The target is a DNA transposition protein from Chromobacterium, possibly just one domain of it: MTVANIAPALPETMRLVAELIGLPRTLQLVQALGGTTLPISKNQSKAGQLRFAALVEVIGEDAAASLTHHFGGDILYVPRCSQALRLARNQQLLSDFDQLLDQGLGANEAVSVLAIRFQLSDRMVWRVLKTPSQDLH

The starting binder is a nanobody (VHH) of 116 residues: QVQLQESGGGLVQPGGSLRLSCAASGDVFSINSMGWYRQSPGKQRELVATINGNGRAAHVYSVKGRFTISRENAKNAWYLQMNSLKPEDTGVYYCHAQRLFLTGSWGQGTQVTVSS

Modelled complex:
Amino acid sequence: MTVANIAPALPETMRLVAELIGLPRTLQLVQALGGTTLPISKNQSKAGQLRFAALVEVIGEDAAASLTHHFGGDILYVPRCSQALRLARNQQLLSDFDQLLDQGLGANEAVSVLAIRFQLSDRMVWRVLKTPSQDLH
Amino acid sequence: QVQLQESGGGLVQPGGSLRLSCAASGDVFSINSMGWYRQSPGKQRELVATINGNGRAAHVYSVKGRFTISRENAKNAWYLQMNSLKPEDTGVYYCHAQRLFLTGSWGQGTQVTVSS
Repeated sequence: MTVANIAPALPETMRLVAELIGLPRTLQLVQALGGTTLPISKNQSKAGQLRFAALVEVIGEDAAASLTHHFGGDILYVPRCSQALRLARNQQLLSDFDQLLDQGLGANEAVSVLAIRFQLSDRMVWRVLKTPSQDLH
Repeated sequence: QVQLQESGGGLVQPGGSLRLSCAASGDVFSINSMGWYRQSPGKQRELVATINGNGRAAHVYSVKGRFTISRENAKNAWYLQMNSLKPEDTGVYYCHAQRLFLTGSWGQGTQVTVSS
């Protein structure tokens, strides 16, 4: 499964961000800050340093530095991107399920593990397993 | 990147106890859940227990009732309490951080040997 399936579900501005910092860090950004505006400081004032540190906690230092270099002095709107987040979560869940079965767990035991990992109900985990690649609410 | 360091392994007699620790550093905010795995000689690495950020845990049937996974948020540390140890519990124990949207991270492992 490639990242190409997730990127089309992102708005254009987030696809540009993904080109700069990579898709995983972009998904972390939208999960943490979706629906907000993100001021990106050009200068290293005290307030700008605090905002940079907070951004580092979300997407890591290298990605935060790249956003600052490219968008310094701008305000970046971060859309919610709920569909892209669900697709990414579901692809990881499906991959994890296969690995647990390869280890020798039964399906019910694997579902219980995944429910804990992804903080979903067992029922929701089964729904994802039965309808991969589809948007689930 | 997340760096994981296991400790607490050793040699113990059957019926004994050990407590394994896993300390995380680096990009710890990316950790979604932690798991303990073990690899016995000649076998594939297998999940033993997992715990999420809310403190809910699952244990595989072979260790349920004997092993308990836990976490200490303030220290970015996770633990595996192993009681009533048996020779078949012998192996290298690894912690594994599942990271949201990123490839997970493995520790280097700690040896547990259960032998009379």

The site is mostly helical. At the outset, the binder's CDR3 loop places Phe101 among target residues including Leu27, Leu85 and Ala88. CDR2 lies over target Ile116 and Gln119, Asp27 in CDR1 forms a salt bridge with target Arg25, and framework Tyr37 hydrogen-bonds to target Arg117. Numbering is sequential along each chain and follows no antibody scheme.

All structures and effects on binding here are computational predictions, not measurements.

## Step 1: Ala57Met

Introduced into the binder, Ala57Met leaves predicted affinity about the same. In CDR2, alanine only grazes target Ile116, and methionine does no more despite its longer reach. The starting design remains the running best.

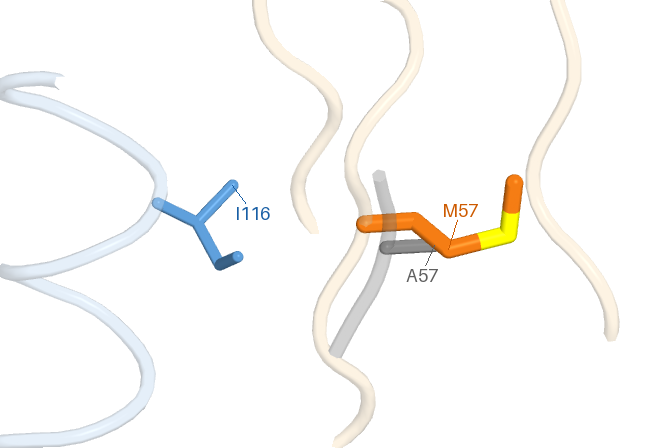
Ala57Met beside target Ile116, with the old side chain in gray, the new one in orange and the target in blue. The close-ups each come from a single predicted structure, whose polar contacts are dashed; the discussion ignores those that don't recur across predictions.

## Step 2: Gly53Leu

The binder is changed by Gly53Leu, with no net effect on modelled binding. The CDR2 glycine brushes target Gln119, whereas leucine finds no lasting partner. Binder Thr50 gains contact with target Val113, but the mutation is not kept.

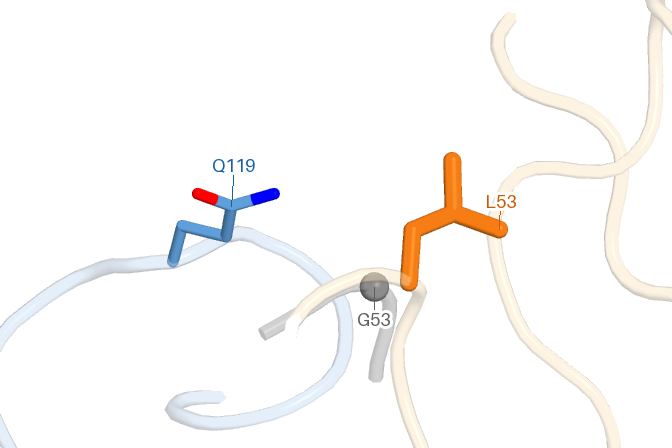
Gly53Leu, shown with target Gln119.

## Step 3: Gln98Phe

For binding to the target, Gln98Phe is predicted to be beneficial. This CDR3 position trades a hydrogen bond to target Asp96 for packing against Gln92, Arg117 and Phe118. A phenyl ring can lie against another ring and the carbon stems of polar side chains, which plausibly outweighs the lost bond.

Elsewhere, binder Arg56 gains a salt bridge to target Asp122 and a hydrogen bond to the Leu120 backbone. Binder Thr50 reaches target Val113, while binder Asn32 loses its bond to the target Arg117 backbone. This design becomes the running best.

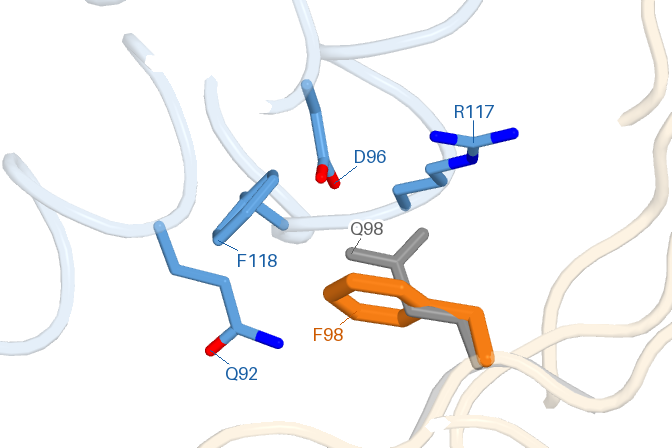
Gln98Phe among target Gln92, Asp96, Arg117 and Phe118.

## Step 4: Asn54Ala

With Asn54Ala in the binder, computed affinity is conserved. Alanine gives up the CDR2 asparagine's hydrogen bond to target Gln119 and offers nothing in its place. That bond seems to be worth little, perhaps because water can substitute. Asn54 stays.

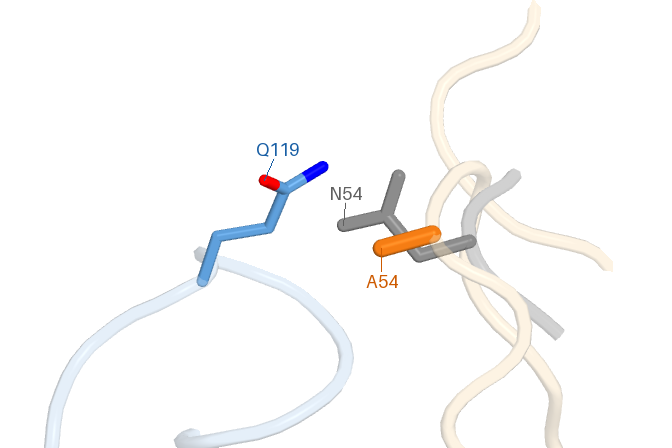
Asn54Ala, shown with target Gln119.

## Step 5: Ser30Asn

The mutation Ser30Asn brings no net change in predicted binding. In CDR1, serine lightly touches target Arg25 and Gln28, while asparagine hydrogen-bonds to the target's Val58 backbone. The new bond may only repay the cost of shedding water, and the running best stands.

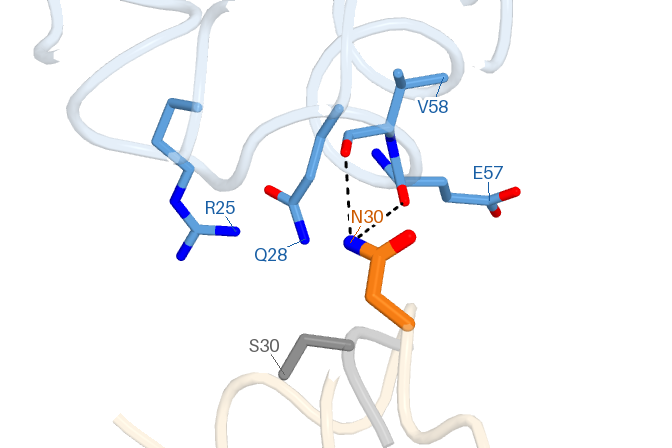
Ser30Asn with target Arg25, Gln28, Edge residue Glu57 and Val58.

## Step 6: Ala57Thr

For modelled binding, Ala57Thr is neutral. Threonine, like alanine and methionine, merely skims target Ile116, and binder Tyr61 loses its packing and backbone hydrogen bond with target Glu109. Position 57 appears peripheral, and alanine is retained.

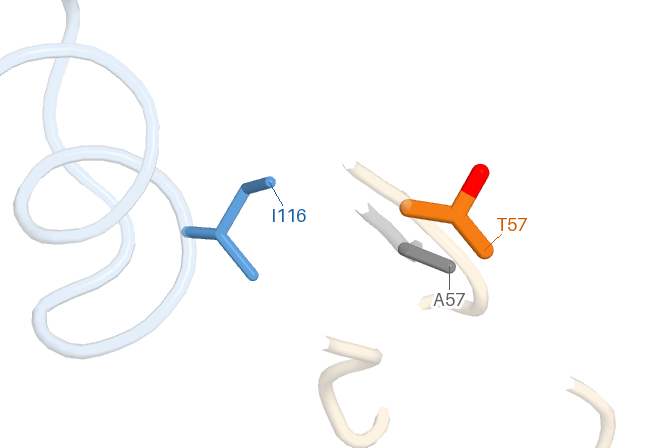
Ala57Thr beside target Ile116.

## Step 7: Phe101Ala

Introduced into CDR3, Phe101Ala compromises predicted affinity. Phenylalanine nestles among target Pro24, Leu27, Gln28, Gln31, Leu85, Ala88 and Arg89, with its backbone bonded to Gln92. Alanine loses that bond and scarcely reaches the pocket walls, so the ring's fit is probably what is missed.

The binder also shifts. It gains contacts with target Leu100, Gln103 and Gln119, but its Asp27 and Phe29 part from target Arg25 and Glu57. Phe101 stays.

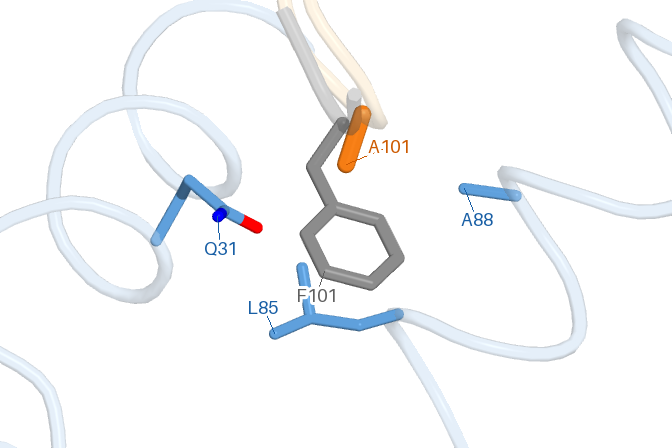
Phe101Ala with target Gln31, Leu85 and Ala88, the old binder overlaid on the new pose.

## Step 8: Asn54Gln

The binder is changed by Asn54Gln, and no net effect on binding is expected. With an extra methylene, the amide no longer hydrogen-bonds to target Gln119 and makes only glancing contact. Again the bond looks dispensable, and the running best is unchanged.

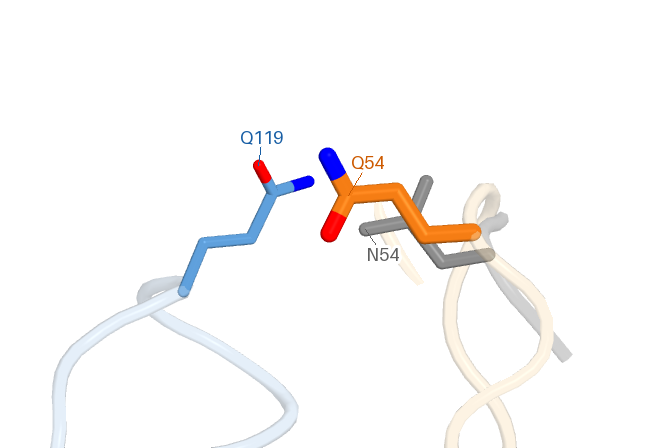
Asn54Gln beside target Gln119.

## Step 9: Leu100Tyr

For predicted binding, Leu100Tyr in the binder's CDR3 is detrimental. Leucine rests against target Phe118. Tyrosine keeps that contact, hydrogen-bonds to the Phe118 backbone and reaches target Gln31, but binder Arg99 loses its backbone bond to target Gln92. Accommodating the ring may displace the loop at a cost the added contacts cannot cover. Leucine is retained.

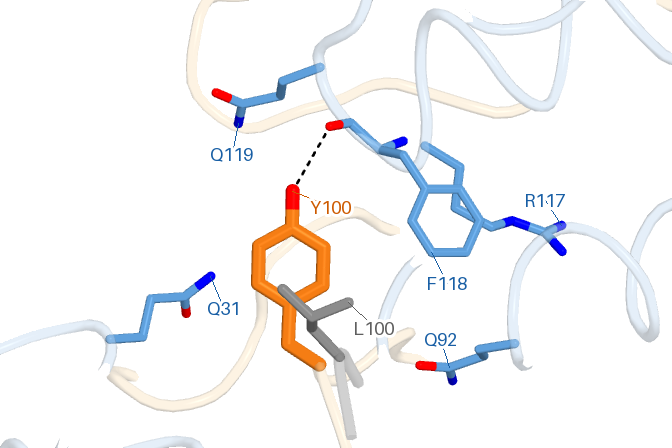
Leu100Tyr among target Gln31, Gln92, Arg117, Phe118 and Gln119.

## Step 10: Phe98Asn

Placed in the binder, Phe98Asn lowers computed affinity. Asparagine still meets target Arg117 but gives up Gln92 and Phe118, and a new backbone bond from binder Leu100 to target Gln28 does not compensate. Both amides tried here trail phenylalanine, suggesting a preference for a broad nonpolar face. Phe98 stays.

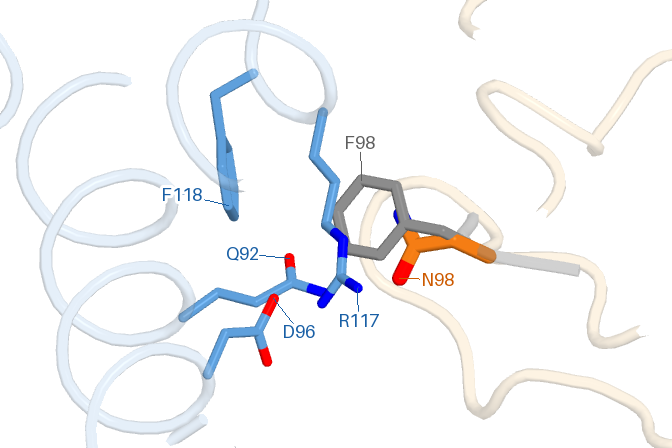
Phe98Asn among target Gln92, Asp96, Arg117 and Phe118.

## Step 11: Leu102Phe

The binder is changed by Leu102Phe, and modelled binding is impaired. This CDR3 leucine lies against target Pro24, Arg25 and Gln28, and phenylalanine loses the Pro24 contact. Binder Arg56 also loses its bond to the target Leu120 backbone, although binder Arg99 is no longer near the like charge of target Arg25. A flat ring may follow this surface less well than a branched chain. The mutation is dropped.

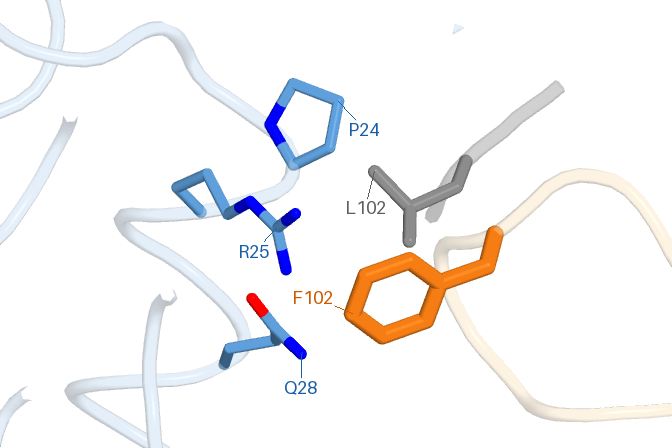
Leu102Phe with target Pro24, Arg25 and Gln28.

## Step 12: Ala58Leu

For binding to the target, Ala58Leu is computed to be beneficial. In CDR2, alanine hardly reaches target Ile116, whereas leucine spreads across Ser112, Val113 and Ile116. Covering this largely nonpolar helix face probably explains the gain.

Some contacts lapse: binder Thr50 with target Val113, binder Arg56 with the target Leu120 backbone, and the backbone bond from binder Tyr61 to target Glu109. The design, carrying Phe98 and Leu58, becomes the running best.

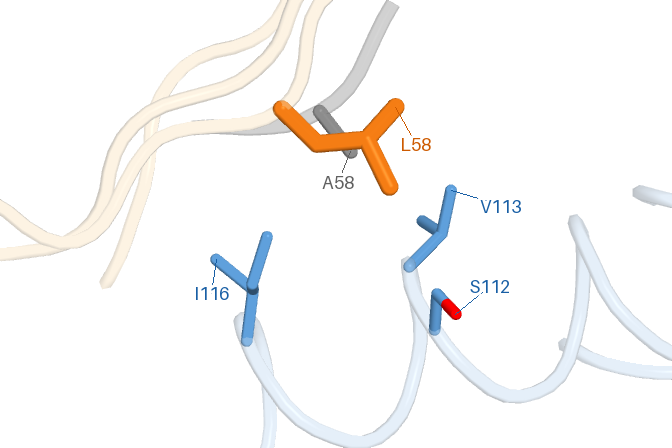
Ala58Leu with target Ser112, Val113 and Ile116.

## Step 13: Ser33Tyr

Introduced into CDR1, Ser33Tyr severely compromises predicted affinity. Serine sits at the fringe of target Arg117, while tyrosine presses against it and hydrogen-bonds to its backbone and to Gln119. Meanwhile, binder Thr50 loses its packing with target Ile116, and binder Asn52 and Asn54 lose their bonds to target Ile116 and Gln119. The ring seems to wedge CDR2 away. Ser33 stays.

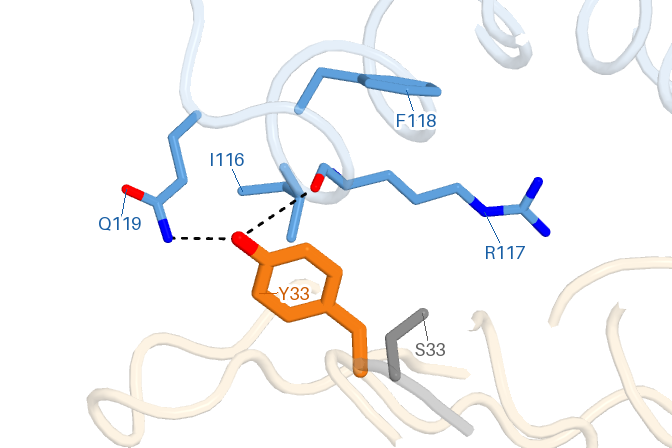
Ser33Tyr with target Ile116, Arg117, Phe118 and Gln119.

## Step 14: Asn54His

The mutation Asn54His has no net effect on computed binding. Histidine preserves the hydrogen bond to target Gln119 and adds packing against it, yet is as neutral as alanine and glutamine were. The running best keeps asparagine.

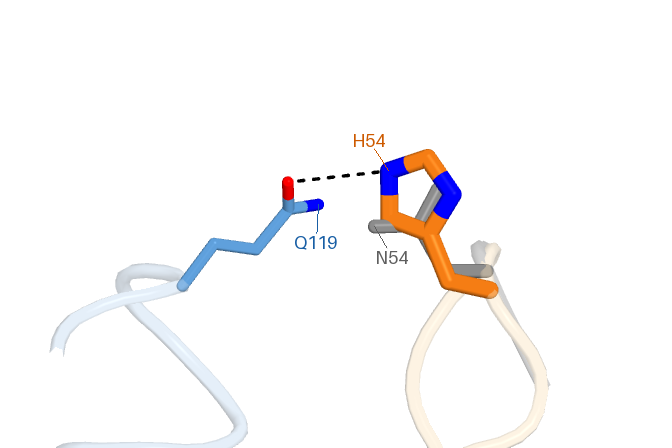
Asn54His beside target Gln119.

## Step 15: Asn52Tyr

For modelled binding, Asn52Tyr is strongly detrimental. This CDR2 asparagine lies against target Ile116 and hydrogen-bonds to its backbone. Tyrosine keeps the packing but loses the bond, engaging target Gln119 instead, while binder Asn54 loses its own bond there. Since the Asn54 bond appears expendable, the likelier causes are the lost backbone anchor and the added bulk. Asn52 stays.

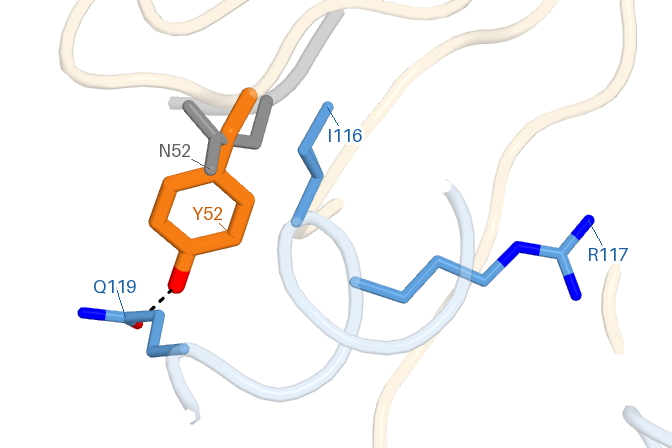
Asn52Tyr with target Ile116, Arg117 and Gln119.

## Step 16: Leu102Ser

With Leu102Ser in the binder, predicted affinity falls. Serine forms a backbone bond to target Gln92 but forfeits leucine's packing against Pro24, Arg25 and Gln28. Binder Asp27 and Phe29 also lose their partners, and contacts around target Gln119 rearrange. Together with Leu102Phe, this suggests that both nonpolar character and shape matter here. Leucine is retained.

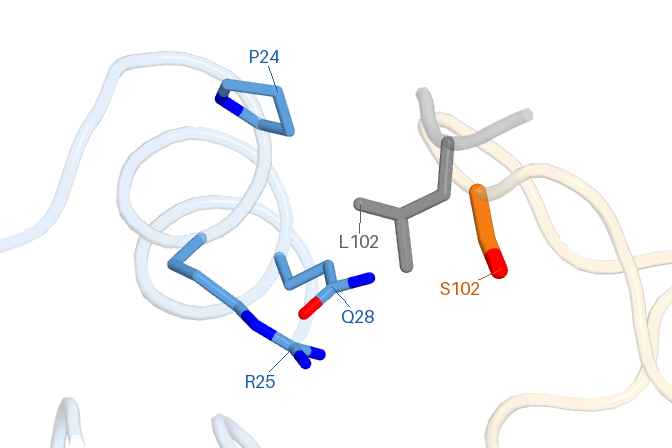
Leu102Ser with target Pro24, Arg25 and Gln28.

## Step 17: Phe101Leu

The binder is changed by Phe101Leu, and a large impairment of predicted binding follows. Leucine keeps target Leu27, Ala88 and the backbone bond to Gln92, but loses Gln28, Gln31, Leu85 and Arg89. Hydrophobicity alone apparently cannot replace the ring. The contacts do not explain why leucine costs more than alanine did in an earlier running best. Phe101 stays.

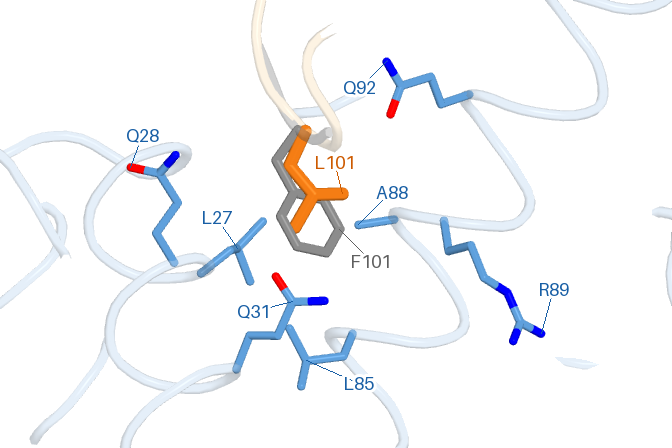
Phe101Leu among target Leu27, Gln28, Gln31, Leu85, Ala88, Arg89 and Gln92.

## What the target wants

The overall best design carries Gln98Phe and Ala58Leu, has a confidently modelled interface, and is predicted to bind far better than the start: QVQLQESGGGLVQPGGSLRLSCAASGDVFSINSMGWYRQSPGKQRELVATINGNGRALHVYSVKGRFTISRENAKNAWYLQMNSLKPEDTGVYYCHAFRLFLTGSWGQGTQVTVSS

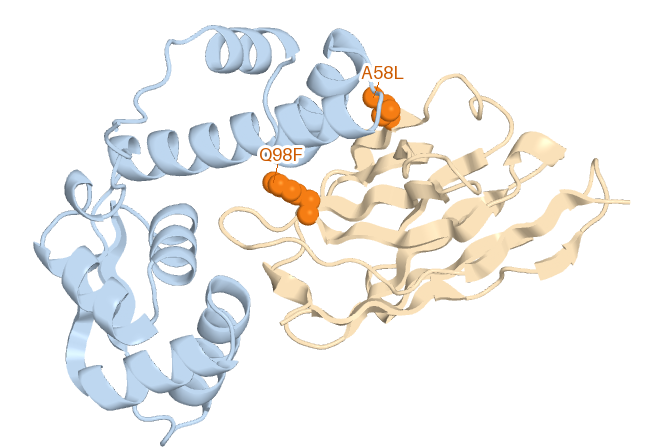
The final complex, with the target in pale blue, the binder in pale orange, and binder Leu58 and Phe98 as orange spheres.

The predictions favor well-fitted nonpolar side chains. In CDR3, that means phenylalanine at 101 for the pocket around target Leu27, Leu85 and Ala88, and another at 98 against target Gln92, Arg117 and Phe118. Leucine suits binder position 100 beside target Phe118, position 102 beside target Pro24, and position 58 over target Val113 and Ile116.

Near the backbone of target Ile116 and Arg117, they favor compact polar residues, namely binder Asn52 and Ser33. Binder positions 30, 53, 54 and 57 tolerate the substitutions tried but gain nothing from them.

The changes to avoid, by these predictions, are tyrosine at binder positions 33, 52 or 100, loss of the ring at 98 or 101, and serine or phenylalanine at 102. An extra hydrogen bond offers little here if it unsettles the contacts around it.